# Mutating a minibinder against CheD

The starting design is an 89-residue helical minibinder that rests its second, third and fourth helices against the probable chemoreceptor glutamine deamidase CheD from unclassified Aenigmarchaeota.

Target sequence: MNKIELKMGESVVVKEPSDIEFKGLGNSIIVCMFEDYSRIGAMGHIMIPTQSSAYKEAPFRHGSKAIQYMVDKIENLGGIRRRIQAKIIGGAVLFKRFPEAGSNGEKIIAFVKKRLAEKKISVAAADVGGDCGRSVKFDSETGKVTVKKSNGEVLEI

Starting design: MSEIIELLFEVINRPFGKEKGKFIIDLIETENSENKLEIVAEKIIEFAADNPKLAEKLKPVLEELMKMDKDTALKILLDGFREALEKKQ

Structure prediction before any mutation:
Amino acid sequence: MNKIELKMGESVVVKEPSDIEFKGLGNSIIVCMFEDYSRIGAMGHIMIPTQSSAYKEAPFRHGSKAIQYMVDKIENLGGIRRRIQAKIIGGAVLFKRFPEAGSNGEKIIAFVKKRLAEKKISVAAADVGGDCGRSVKFDSETGKVTVKKSNGEVLEI
Amino acid sequence: MSEIIELLFEVINRPFGKEKGKFIIDLIETENSENKLEIVAEKIIEFAADNPKLAEKLKPVLEELMKMDKDTALKILLDGFREALEKKQ
């Protein structure tokens, strides 16, 4: 089992069984994708919805193009688009004076859902919003996502 | 004020700190959103997330900054990151 630490703005796609982890998720969004026939997994970190986010330097290499990159790469490795299931995690509001409605996290979620719908990829699960930071671990062999919240809660989706 | 500048310097002293600093400057200069200050403040905390002690110090300082006029707060952050990037060189 390979162990991968996902960097900010990065997206990775793996064909070998891997544990992929992102620590310190705040208002940004992690998107996990799993194609269960070929067992190809992907995990991407999206920091802003659409503008000037197409940075080519690490760690921000994929940015707002993360969905396109992950889907294309899964297909290039032999994955079947209609079998891809996505999971969305993040979007916390970290400062109490900011409203959750219209937050940066909600805008990123809307962007991600739109991109997934355009590519006909279903969202199988989500853990979004709230006021807690998150750490996200993706098991690319099973498609399971473990979310550990800063308040100590742990859930599997 | 010097506290915020020192904390911003610690943010860019992390791996990919130059890129993080340039990202924030670009965001301040190009983002037209009504909630630009929220976006910038939350990104600063996220960039410090791998150092919980730094993130804990930053949060109350950013809270105080956000009580100021929005344009003034953004200018302080812009100038702070510009100074921090210059000093790292």

The binder's A41, I45, L62 and M66 gather around target F95, while its E46 hydrogen-bonds to the target's G26–S28 loop. Binder F23 and F47 meet target M47, and binder F16 lies against target K7. All structures and binding changes here are computed, and none is confirmed by measurement.

Each mutant is made from the working design, the best so far. Residues belong to the binder unless marked as the target's.

## E42N/M66L

Is E42N/M66L bad news for binding? Yes, predicted binding falls. E42 hydrogen-bonds to target N27 and L94, and M66 touches target F95 and F98. The mutant cannot be placed reliably. Shorter side chains may miss these partners, but either mutation could be responsible.

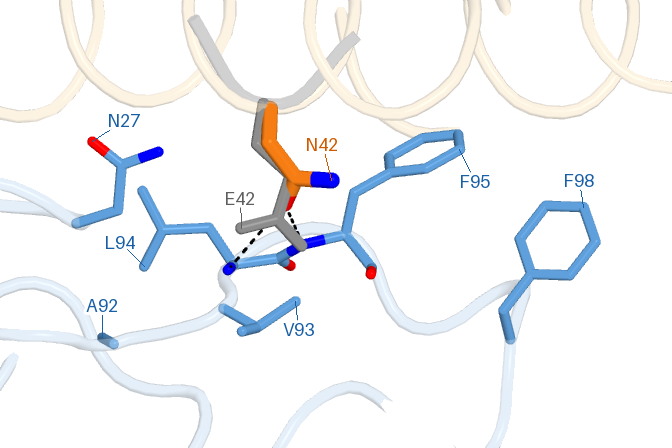
E42N near target N27, L94 and F95, with the old side chain gray, the new one orange and target residues blue. Throughout, dashed lines are the polar contacts of just the one model drawn; only those that persist from model to model count as bonds in the text.

## E19Y/K59V

Should E19Y/K59V be avoided? Yes, binding is expected to drop. E19 has no lasting target contact, whereas K59 hydrogen-bonds to the backbone of target L94 and leans on target F95. Valine's side chain cannot make that bond, a plausible cost, although the mutant's position is uncertain.

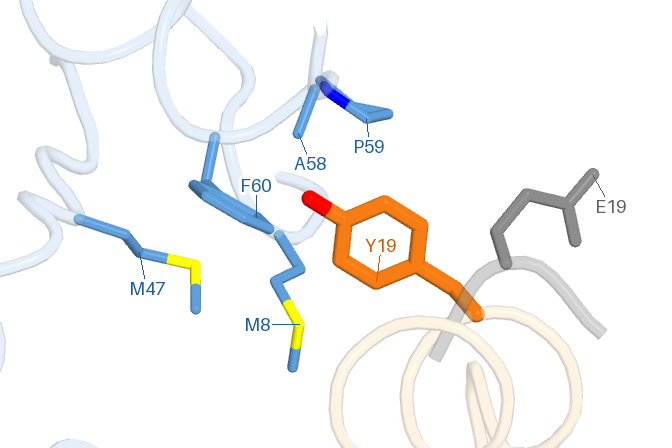
E19Y with target M8, M47 and F60.

## E46N/A55L

Is the effect of E46N/A55L on affinity positive, negative or null? Positive, by prediction, and this becomes the working design. E46 hydrogen-bonds to target G26, N27 and S28. N46 keeps the backbone bond to target N27 and still touches target G26. Position 55 stays off the interface.

The binder shifts: F16, F23 and L27 gain contact with target E5, M8 and T50 respectively, while K43 loses its hydrogen bonds and A41 leaves target F95. A shorter, neutral amide may let the binder settle better, though L55 could also contribute.

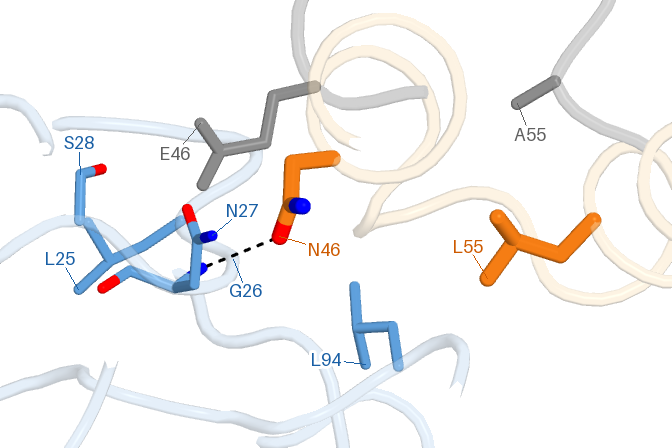
E46N/A55L with target G26, N27 and S28.

## F16Q/N35D/R82E

Does F16Q/N35D/R82E spell bad news for binding? No, the prediction is good news, and all three mutations carry forward. F16 lies against target E5 and K7. Q16 keeps the latter contact and hydrogen-bonds to the backbone of target L6 and M8. An amide probably suits this exposed backbone better than a ring, but D35 and E82, both off the interface, may share the credit.

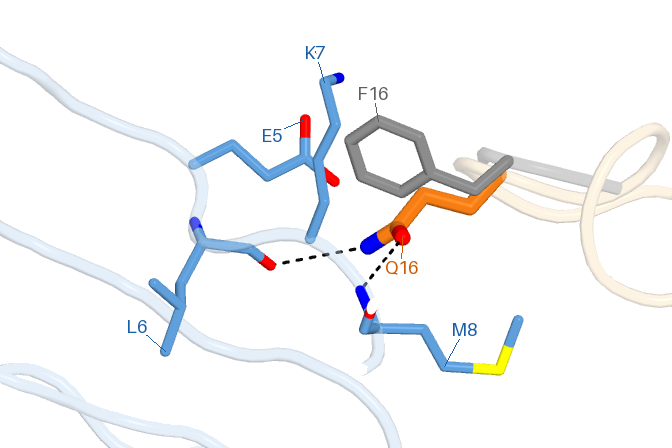
F16Q with target E5, L6, K7 and M8.

## N32T/F47Y/A49V

Is N32T/F47Y/A49V one to avoid? Yes, predicted binding drops sharply. Position 32 still grazes target Q51, and position 47 still meets target M8. V49 reaches beyond alanine's partner, target G24, to target L94 and G133, while P52 leaves target S150. Added bulk or a poorly accommodated tyrosine hydroxyl may outweigh the new contacts.

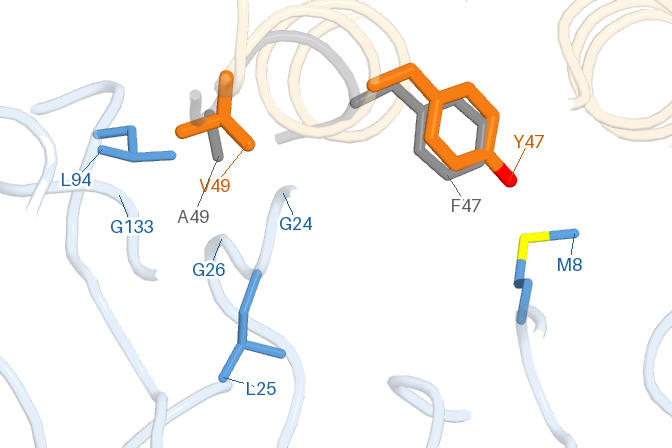
A49V and F47Y with target M8, G24, L94 and G133.

## E31D/K36A

Does E31D/K36A raise affinity, lower it or leave it alone? It greatly lowers computed affinity. E31 hydrogen-bonds to the backbone of target Q51 and S52, while K36, in helix 3, has no regular target partner. With no dependable model of the mutant complex, the cause stays open.

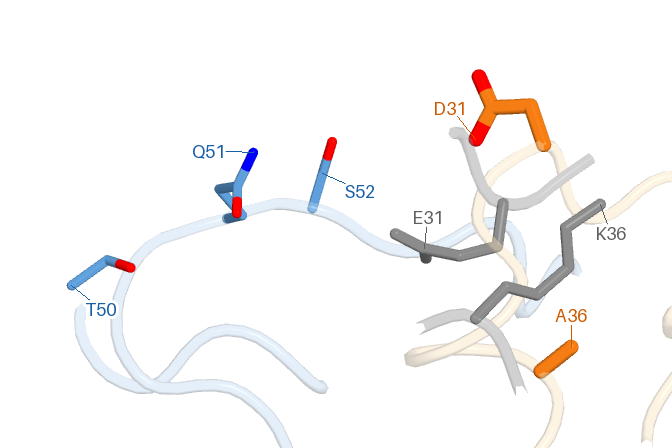
E31D/K36A with target T50, Q51 and S52.

## E31D/D69P

Is E31D/D69P bad news for the binder? No, predicted binding improves, making this the working design. D31 keeps the backbone bond to target Q51 and rests against target S52 instead of bonding to it. Loop position 69 remains out of contact, though proline may stiffen that loop. Aspartate is evidently acceptable here, which casts suspicion on K36A in the previous mutant.

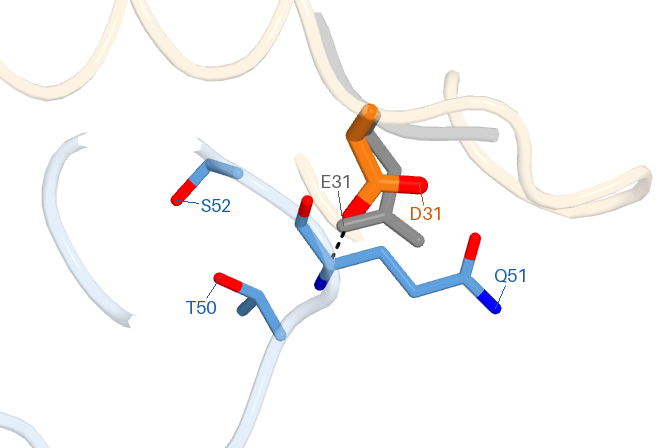
E31D with target T50, Q51 and S52.

## I5V/L8F/I45L

Should I5V/L8F/I45L be avoided? Yes, modelled binding is much weaker. I45 touches target L94 and F95, but L45 reaches only the latter, and helix 2 loses contacts along target S52–A54. Leucine's different branching may fit less well, or the helix 1 mutations, both off the interface, may disturb the binder's own packing.

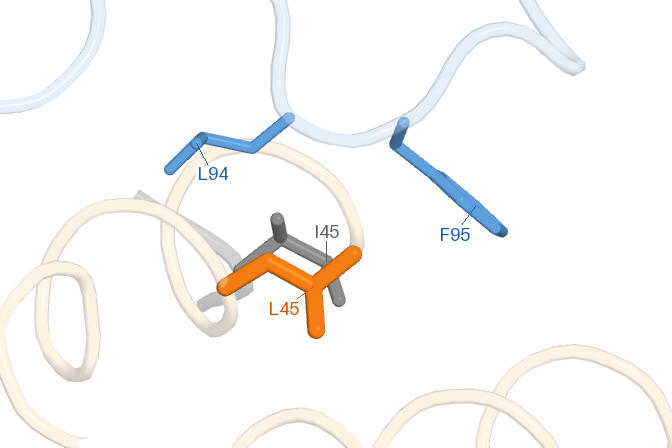
I45L with target L94 and F95.

## E38A/D79E

Is the effect of E38A/D79E positive, negative or null? Strongly negative for predicted affinity. Position 38 touches target F98 before and after, and position 79 makes no stable target contact. Elsewhere, F23 loses target M8 and A54, and D26 loses its backbone bond to target S53. The local contacts do not explain these losses.

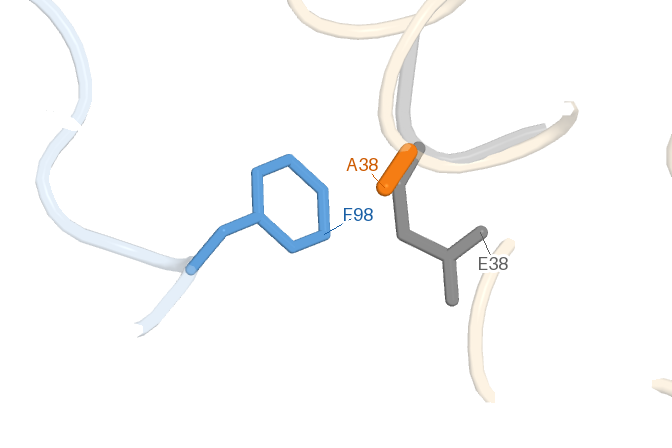
E38A with target F98.

## E38A/N46E

Would E38A/N46E be bad news for binding? Yes, a large loss is predicted. In the working design, E38 meets target F98 and N46 bonds to the backbone of target N27. The mutant has no trustworthy placement, so the effects of trimming one side chain and restoring charge to the other cannot be separated.

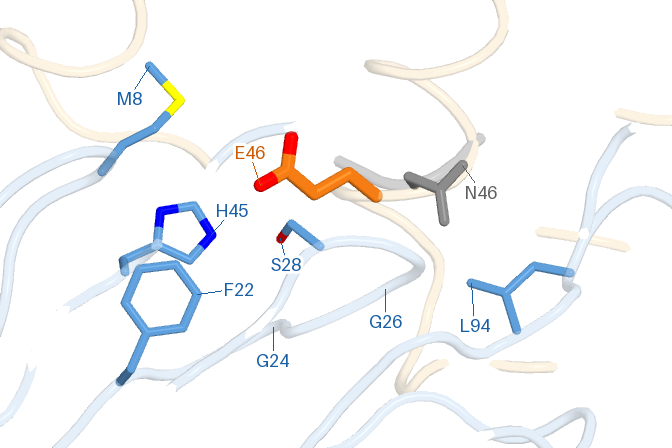
N46E, laid onto the working design's pose, with target G24, G26 and S28.

## Q16Y/S33Q

Is Q16Y/S33Q best avoided? Yes, computed binding falls steeply. Q16 hydrogen-bonds to the backbone of target L6 and M8, and S33 bonds to target Q51. Larger side chains may spoil the geometry of both loop contacts, though the mutant's binding position is unresolved.

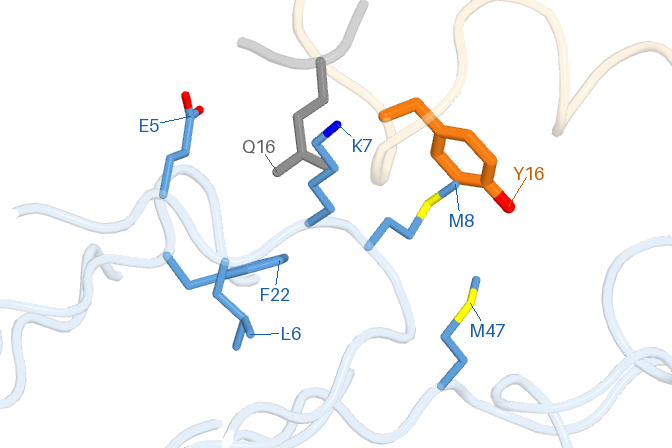
Q16Y, laid onto the working design's pose, with target L6, K7 and M8.

## L27N/K43N

Does L27N/K43N help affinity, hurt it or do neither? It is predicted to hurt greatly. L27 sits against target T50 and S52, whereas binder N27 only brushes target T50. Position 43 remains marginal. The binder shifts, and F23 and D26 lose contacts with target A54 and S53 respectively. Leucine's nonpolar bulk may help seat helix 2.

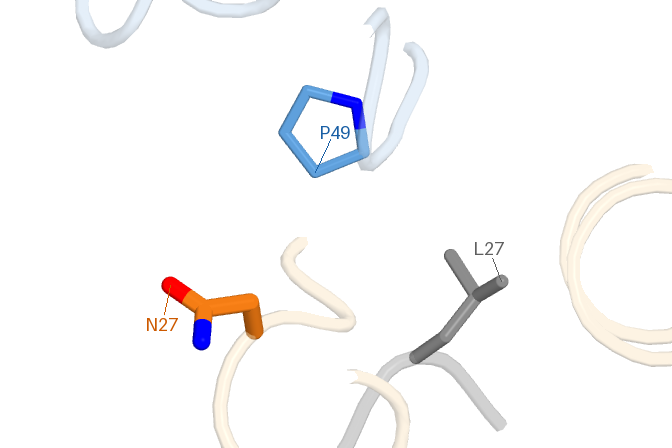
L27N near target P49, with the old binder laid onto the new pose.

## I5V/I45L/N46E

Is I5V/I45L/N46E bad news for binding? Yes, expected binding is far weaker. Position 5 stays out of contact, and L45 retains target L94 and F95 this time. E46 regains its hydrogen bonds along target G26–S28, yet F23 loses target M8 and A54, and D26 loses its bond to target S53. Those regained bonds may come at helix 2's expense.

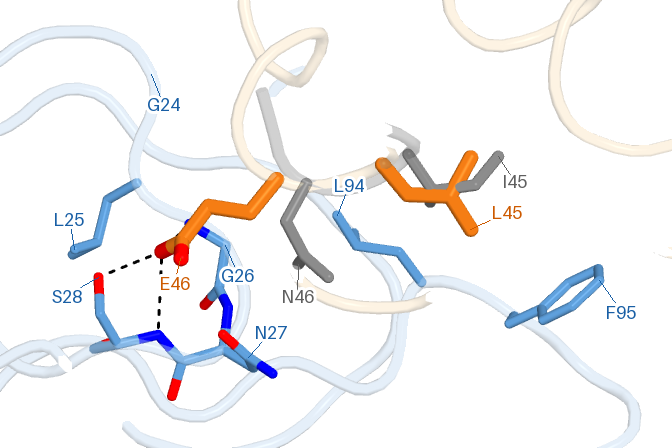
N46E and I45L with target G26, S28, L94 and F95.

## N46E/M68E

Should N46E/M68E be avoided? Yes, predicted binding drops a long way. Position 68 stays off the interface, while E46 again extends its bonding beyond target N27. The binder moves, and despite a new salt bridge from D35 to target K107, the same F23 and D26 contacts disappear.

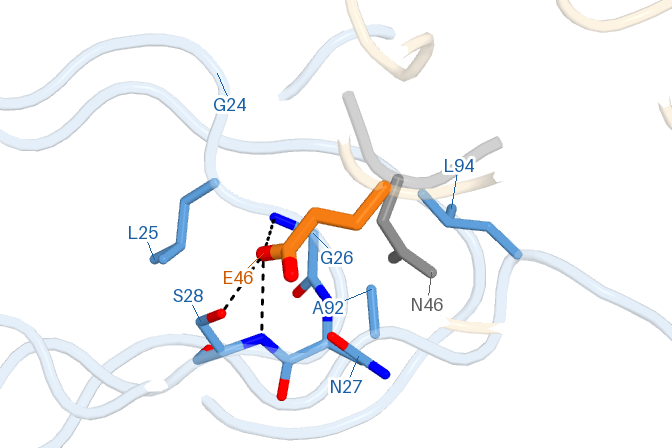
N46E with target G26, N27, S28 and A92.

## N46E/L77I/L78K

Is the effect of N46E/L77I/L78K on affinity positive, negative or null? Negative, as computed. Positions 77 and 78, in helix 5, have no target partners before or after. E46 once more bonds along target G26–S28 as the binder shifts and sheds the same helix 2 contacts. The repetition implicates glutamate, although N46E never appears alone.

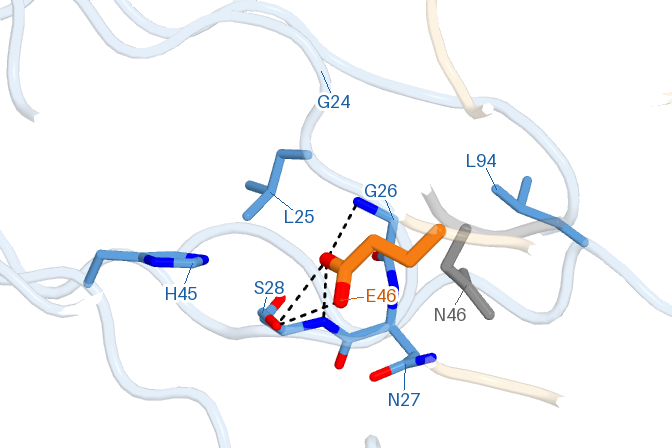
N46E with target G26, N27, S28 and H45.

## What CheD wants from a binder

The best design carries F16Q/E31D/N35D/E46N/A55L/D69P/R82E. It has a confidently modelled interface and is predicted to bind far better than the start.

Final design: MSEIIELLFEVINRPQGKEKGKFIIDLIETDNSEDKLEIVAEKIINFAADNPKLLEKLKPVLEELMKMPKDTALKILLDGFEEALEKKQ

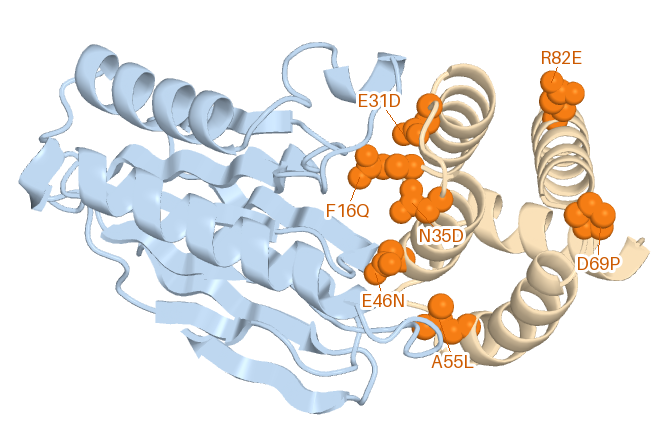
The final complex, with the target pale blue, the binder pale orange and side chains that differ from the start as orange spheres.

The predictions favor nonpolar side chains in two regions: I45 and M66 against the target's L94, F95 and F98 patch, and F23, L27 and F47 against the surface around target M8, M47 and T50. Around these, they favor polar groups that reach the target's backbone: amides at 16 and 46, aspartates at 26 and 31, threonine at 30 and lysine at 59.

They disfavor glutamate at 46, despite its extra hydrogen bonds. More tentatively, since every mutation comes with others, they disfavor aromatic rings at 16, added bulk at 47 and 49, asparagine at 27 and alanine at 36 or 38. Above all, they favor keeping helix 2 seated along target S52–A54, where lost contacts repeatedly accompany weaker predicted binding.